# Minibinder mutations against a Nudix hydrolase domain-containing protein

Target, a Nudix hydrolase domain-containing protein: MSTAERPHSVSVAGVIVDDAGRALLIQRRDNGQWEPPGGVLEPAETIPDALQREVLEETGMKIALPATLTGVYKNMTGLIVSLVFRCEAVDGSPTTGEETYALRWATREEVTQLADEAYAVRVLDALDAASPPAVRAHDGVRLV

Starting binder: MSELLEMLREIRNARSIDESLVSEFRELLRGLGYDFDEDEVTFLMHLFKTAYIANASLYDEEEALEVSFEQALEILEEFIAEQQQ

Predicted structure:
């Protein structure tokens, strides 16, 4: 299958929001990028199960379910469709996972300072509790 | 040194760290004696931005830029050394 014919991957991400309106971001160990915790939806998982698993693995936090979908984001370069949810923590203390260099409770301003536009916007949509959910496209770093 | 400061301002102000900015910074770093790959340069840029948030409240602008770069560089070099073990 050529690159132009590849199927899309689906990912899920959870923006955990605290009482002060901050979002929990993870910093990737491979390139230092800041983003909400999340990852690839596996074939055998439901979306809620994948969301809980990814958040737990990357941050040590358990979230309340159901979580609220706040946006859908297509990476036009990577052929990834990301489903992003606003979440509330119900247990756990932030602890880095194996692929995570650092964690941060980021204010709205810090989100825009730390994360590339493509990832910052989905965190901001979740902080705003976007309704209806946002639908956006990006190239991996900025909106298109 | 003014070239470095101008680059650090550009990184601080960037809404996105794209390939062009990474390549430009990588070339500047080579001129300073650092031979980092693109992922390492990207990591350095994000470490710098994180450090700048804290240092901006402690120092004037130029010093905050310089201290943040030095702190980010130290962190990256330690990280690279750990990966080679």
């Amino acid at each position: 299958m050529s690159t132009a014919e590849r199927p899309h991957s689906v990912s899920v991400a959870g923006v955990i929001v605290d009482d002060a309106g901050r979002a929990l971001l993870i910093q990737r160990r491979d390139n230092g990028q800041w983003e909400p915790p999340g990852g690839v939806l596996e074939p055998a998982e439901t979306i809620p199960d994948a969301l809980q698993r990814e958040v737990l693995e990357e941050t040590g936090m358990k979230i309340a379910l159901p979580a609220t979908l706040t946006g859908v984001y297509k990476n036009m370069t990577g052929l990834i469709v990301s489903l992003v949810f606003r979440c509330e923590a119900v247990d756990g203390s932030p602890t880095t996972g194996e692929e995570t260099y650092a964690l941060r409770w980021a204010t709205r301003e810090e989100v825009t300072q730390l994360a590339d536009e493509a990832y910052a916007v989905r965190v901001l949509d979740a902080l705003d509790a976007a309704s209806p959910p946002a639908v956006r496209a990006h190239d991996g770093v900025r909106l298109v | 040194m003014s070239e470095l400061l101008e680059m650090l301002r550009e990184i601080r102000n960037a809404r996105s760290i794209d390939e062009s900015l990474v390549s430009e910074f990588r070339e500047l770093l080579r001129g300073l004696g650092y031979d980092f790959d693109e992922d390492e340069v990207t990591f350095l840029m994000h470490l710098f931005k994180t450090a700048y948030i804290a240092n901006a409240s402690l120092y004037d602008e130029e010093e905050a830029l310089e201290v943040s770069f030095e702190q980010a560089l130290e962190i990256l070099e330690e990280f690279i050394a750990e990966q080679q073990q």

All structures and outcomes below were predicted by computation, not measured in experiments.

## F79V

For the F79V variant, predicted binding affinity declined sharply. In helix 4 of the binder, F79 had packed against target R29 and Y101; with valine, the complex could not be modelled reliably. The short, branched side chain probably could not reach the surface that the ring had covered. The starting design remained the incumbent.

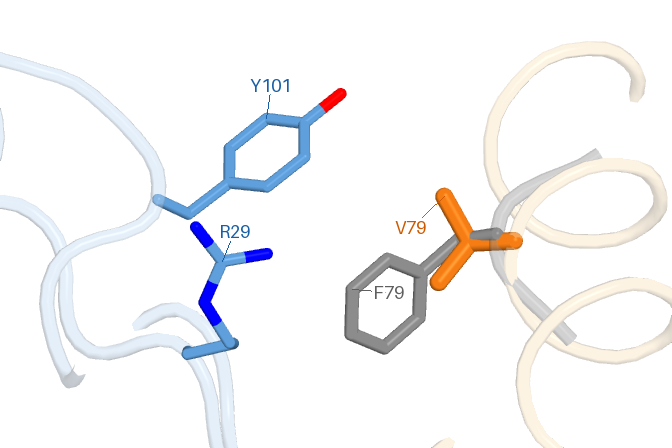
F79V overlaid on the earlier pose, with the old side chain gray, the new one orange and target R29 and Y101 blue. These views use one predicted model apiece and draw its polar contacts as dashes; the discussion ignores those that don't recur across predictions.

## F43Y

Mutation F43Y was flagged as far down in predicted affinity and was dropped. In binder helix 3, F43 had lain against target N31, G32 and Y101, sharing a backbone hydrogen bond with N31. Tyrosine bonded to the target's R29 backbone but lost the N31 bond and the Y101 packing.

Binder T50 gained packing on target W34, while binder T42, H46 and F79 each lost a contact. Accommodating the hydroxyl may have shifted the wider interface.

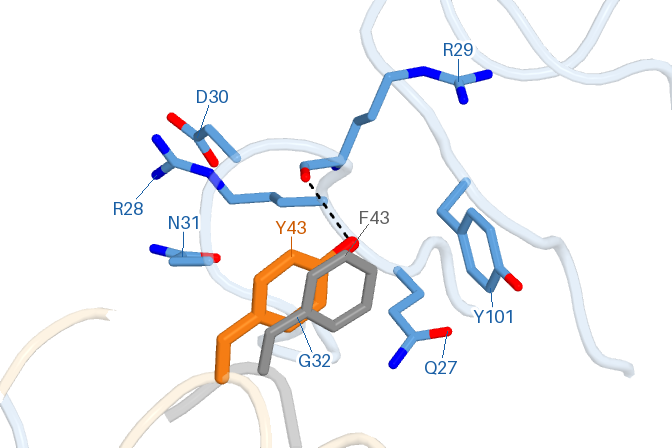
F43Y among target R29, N31, G32 and Y101.

## D60E

With D60E made, binding to the target was predicted to be better. Neither aspartate nor the longer glutamate made lasting target contact from this binder loop, and binder H46 lost its hydrogen bond to the target's L114 backbone. The contacts did not explain the gain. The D60E variant became the incumbent.

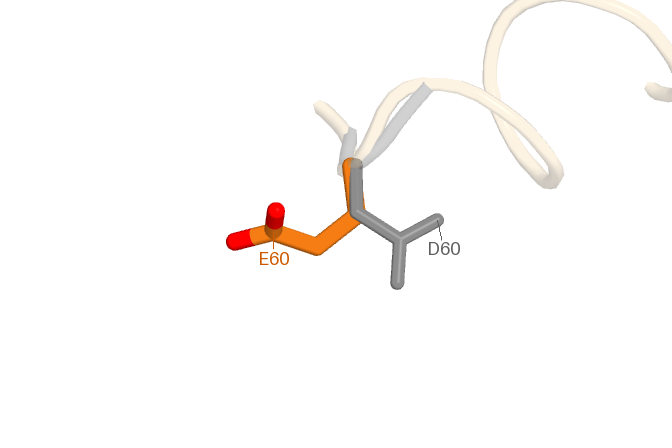
D60E, with no target residue near enough to be drawn.

## A56Q

For the A56Q variant, computed affinity held about steady. Binder A56, in helix 3, had no persistent target contact, and glutamine only grazed target Q113, apparently too lightly to matter. The mutation was not kept.

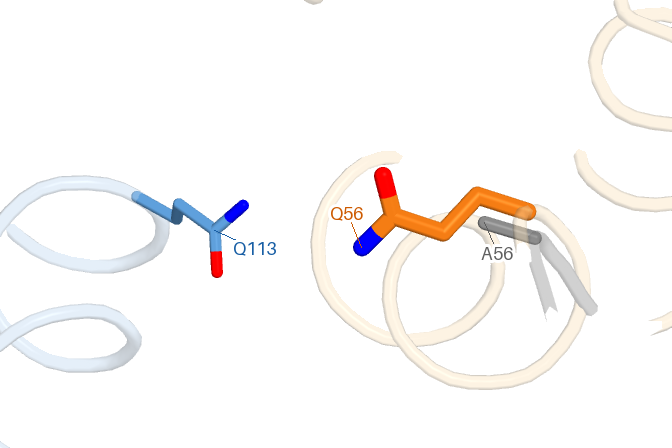
A56Q beside target Q113.

## R15L

Mutation R15L registered a steep fall in predicted affinity. From a binder loop, R15 had held target E117 through both a salt bridge and a hydrogen bond between backbones. The leucine variant had no dependable binding pose, plausibly because a hydrocarbon side chain could not pair with the carboxylate. R15 stayed.

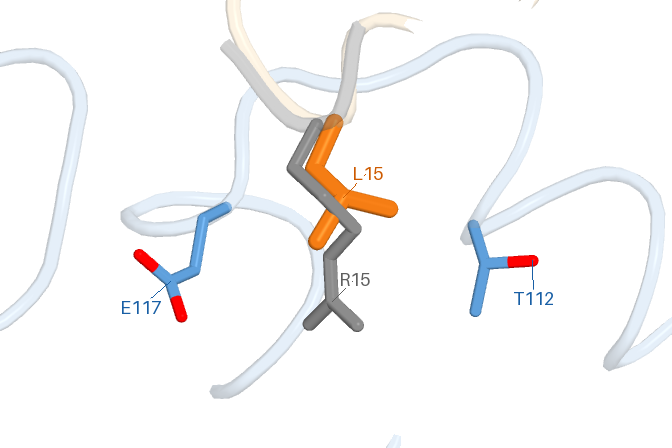
R15L superimposed on the earlier pose, with target T112 and E117.

## R15N

With R15N in place, binding was expected to be much poorer. The binder loop's two links to target E117 gave way to an uncertain pose. Asparagine is polar but short and neutral, which suggested that polarity alone could not replace arginine's reach and charge. The incumbent stood.

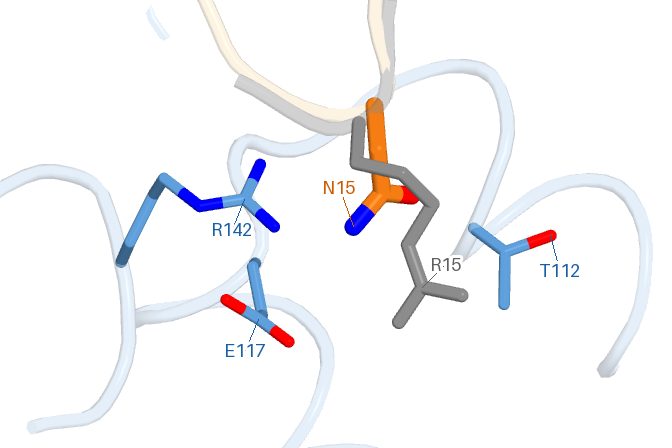
R15N with target T112, E117 and R142.

## K49Y

For the K49Y variant, modelled affinity dropped a long way. Binder K49, in helix 3, had donated a hydrogen bond to the backbone of target Q113; with tyrosine, the binder could not be placed with confidence. A rigid ring may have fitted badly where a flexible amine had reached the carbonyl. K49 was retained.

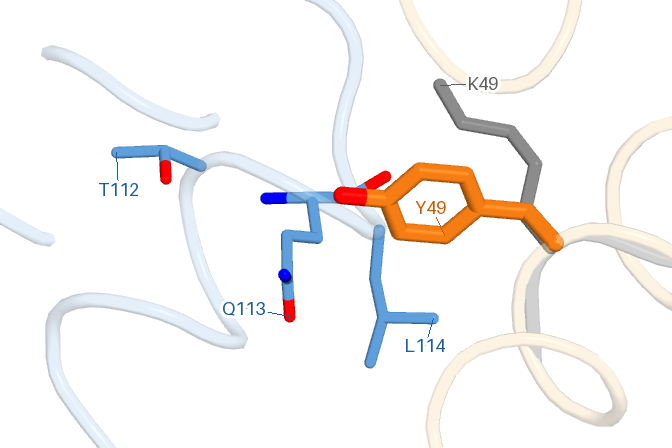
K49Y laid over the earlier pose, near target T112, Q113 and L114.

## R15G

Mutation R15G came out far lower in predicted affinity and was discarded. Glycine removed the binder side chain that had paired with target E117, and no trustworthy pose emerged. The loop may also have loosened, but the simplest reading of all three replacements was that they lacked arginine's long, positively charged side chain.

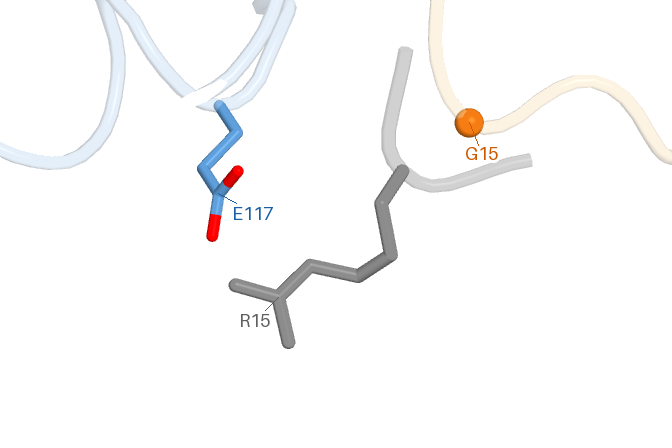
R15G next to target E117.

## F43M

Once F43M was made, binding was predicted to be poorer. Methionine preserved the packing from binder helix 3 onto target N31 and G32, but lost the Y101 contact and the backbone bond to N31. Binder T42 also lost its packing on target N31, while binder T50 gained some on target L114. A flexible thioether seemed only a partial substitute for the flat ring, and F43 stayed.

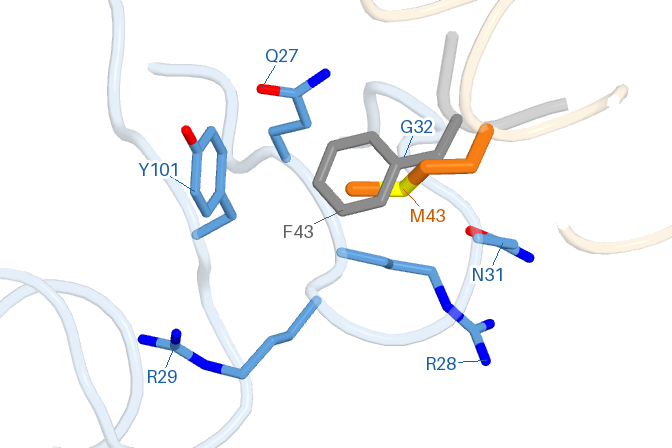
F43M surrounded by target R29, N31, G32 and Y101.

## S16A

For the S16A variant, predicted affinity improved. In the incumbent, binder loop residue S16 had rested on target V141 and hydrogen-bonded to its backbone. Alanine gave up that bond but nestled against target D116, V141 and R142. Broader packing, with no hydroxyl to strip of water, probably outweighed the loss. S16A joined D60E in the incumbent.

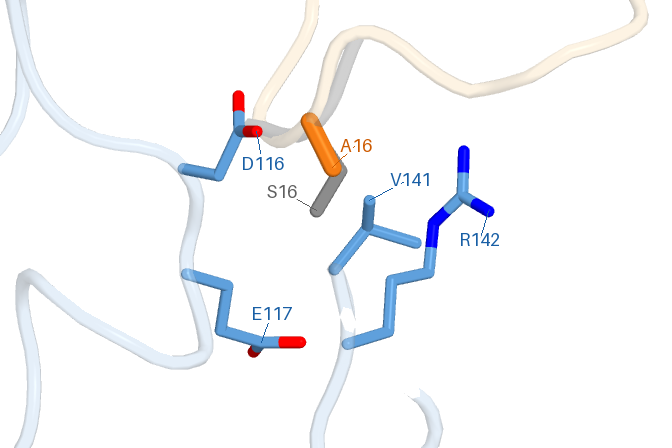
S16A among target D116, E117, V141 and R142.

## I75W

Mutation I75W was flagged as up in computed affinity. In binder helix 4, tryptophan only brushed target Y101, as isoleucine had. The new packing appeared elsewhere, between binder L47 and target Y101 and between binder I53 and target E110. The larger side chain may have acted indirectly, adjusting how helix 3 sat on the target. I75W was carried forward with S16A and D60E.

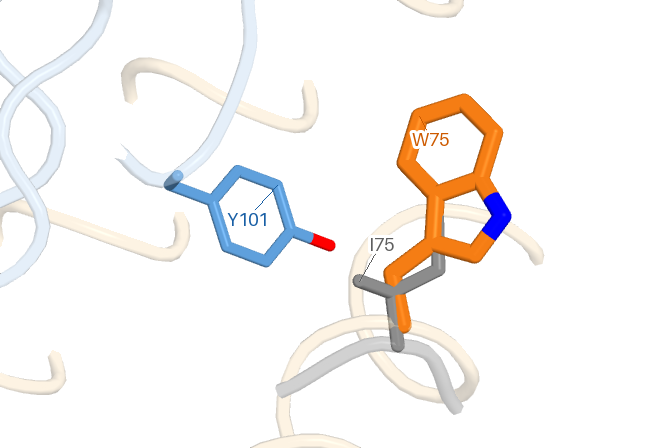
I75W near target Y101.

## H46R

With H46R made, binding was expected to be comparable. In binder helix 3, arginine kept histidine's packing on target G32 and Q33, adding a salt bridge to target D116 and a hydrogen bond to the target's N31 backbone. However, N31 lost its packing with binder T42 and its backbone bond with binder F43. The gains and losses appeared to cancel, and the incumbent kept H46.

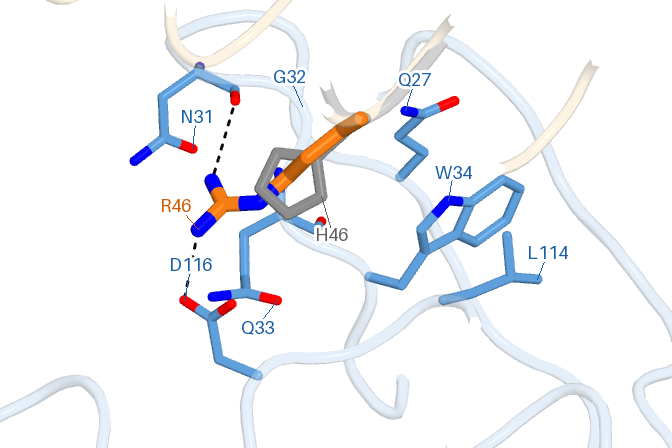
H46R with target N31, G32, Q33 and D116.

## F43L

For the F43L variant, predicted affinity fell steeply. Of the contacts that binder F43 had made with target N31, G32 and Y101, leucine kept only the N31 packing. Binder T42 and F79 also lost their packing on target N31 and Y101, respectively. Together with tyrosine and methionine, this suggested a site suited to the shape of a plain phenyl ring, where hydrophobicity alone was insufficient. F43 remained.

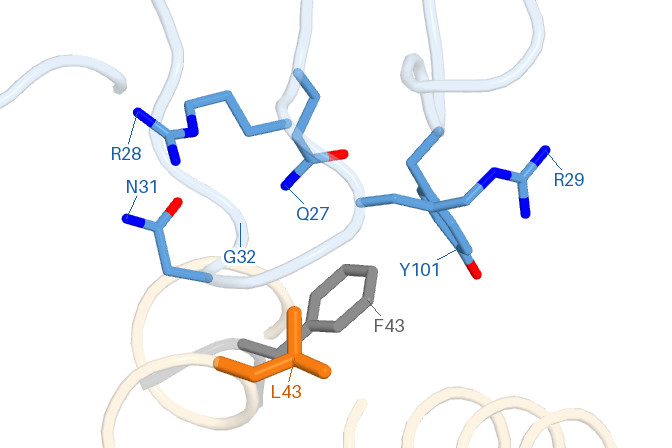
F43L alongside target R29, N31, G32 and Y101.

## D18W

Mutation D18W registered a decline in modelled affinity and was set aside. Binder loop residue D18 had both packed against target R142 and formed a salt bridge with it. Tryptophan kept only the packing, which implied that charge pairing was worth more here than a large aromatic surface.

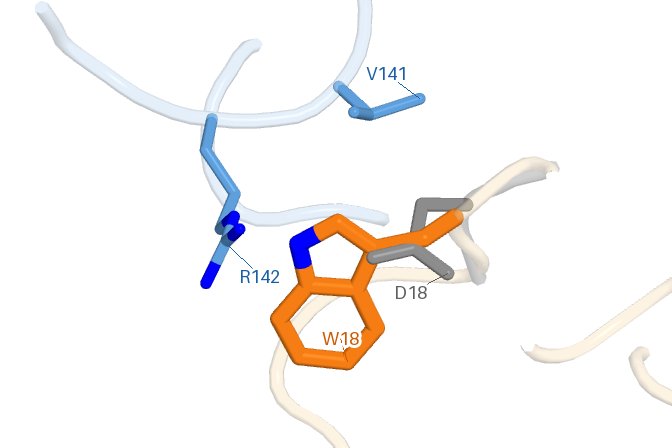
D18W beside target V141 and R142.

## D39E

With D39E in place, binding was predicted to be about the same. From binder helix 3, either acid only skimmed target D30 and N31. An extra methylene with unchanged charge seemed to matter little at the edge of the interface. The incumbent kept D39.

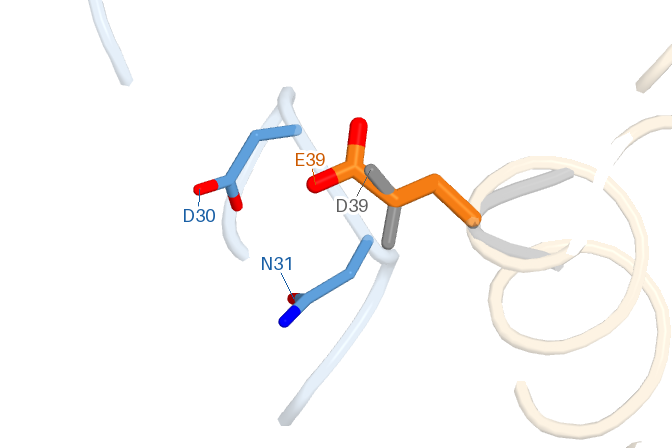
D39E near target D30 and N31.

## L47S

For the L47S variant, computed affinity declined. In binder helix 3, serine exchanged leucine's packing on target Y101 for a hydrogen bond to target Q27, and binder T50 gained packing on target W34. These additions apparently did not repay the lost nonpolar contact with the tyrosine ring. L47 was retained.

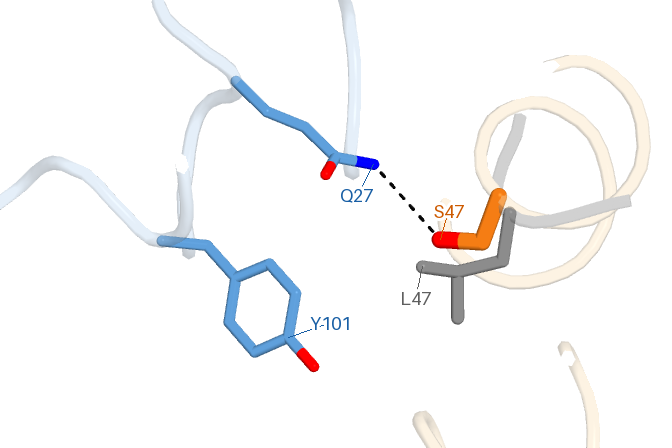
L47S with target Q27 and Y101.

## T50I

Mutation T50I came out far down in predicted affinity. Binder T50, in helix 3, had made only glancing contact with target W34, R104 and L114, yet the isoleucine variant had no reliable pose. Such light contacts did not readily explain the large loss; the site may have needed the hydroxyl or lacked room for extra bulk. The incumbent was unchanged.

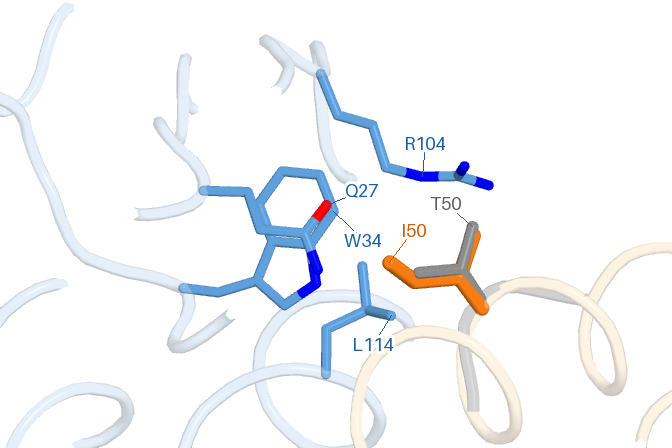
T50I overlaid on the earlier pose, with target Q27, W34, R104 and L114.

## S16A, D60E and I75W together

The best design overall carried S16A, D60E and I75W. It was predicted to bind far better than the starting design, and its interface was modelled with confidence.

Final binder: MSELLEMLREIRNARAIDESLVSEFRELLRGLGYDFDEDEVTFLMHLFKTAYIANASLYEEEEALEVSFEQALEWLEEFIAEQQQ

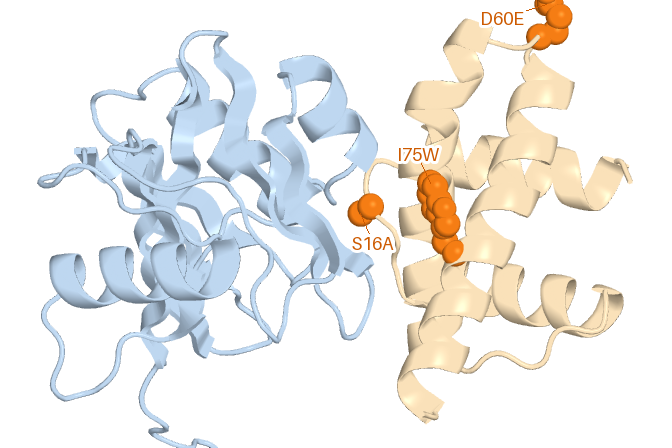
The whole final complex, with the target pale blue, the binder pale orange and the S16A, D60E and I75W side chains as orange spheres.

In the binder loop, the predictions favored arginine at 15 facing target E117, a small nonpolar alanine at 16, the I17 backbone bonded to target D116, and aspartate at 18 paired with target R142. The final model retained the backbone bond from binder R15 but not its salt bridge, so the role of that charge remained an inference.

On the binder helices, they favored phenylalanine at 43 against target N31, G32 and Y101, with leucine at 47 and phenylalanine at 79 also covering that tyrosine. Binder T42 and H46 packed along target N31 to Q33, K49 supplied a flexible donor to the target's Q113 backbone, and binder I53 gave nonpolar packing on target E110, Q113 and L114. Binder E60 and W75 were favored despite little or no direct contact.

The predictions argued against removing the charges at binder positions 15, 18 and 49, altering the ring at 43, shrinking 47 or 79, or placing isoleucine at 50. New polar contacts at 43, 46 and 47 brought no predicted gain when they came at the cost of existing packing.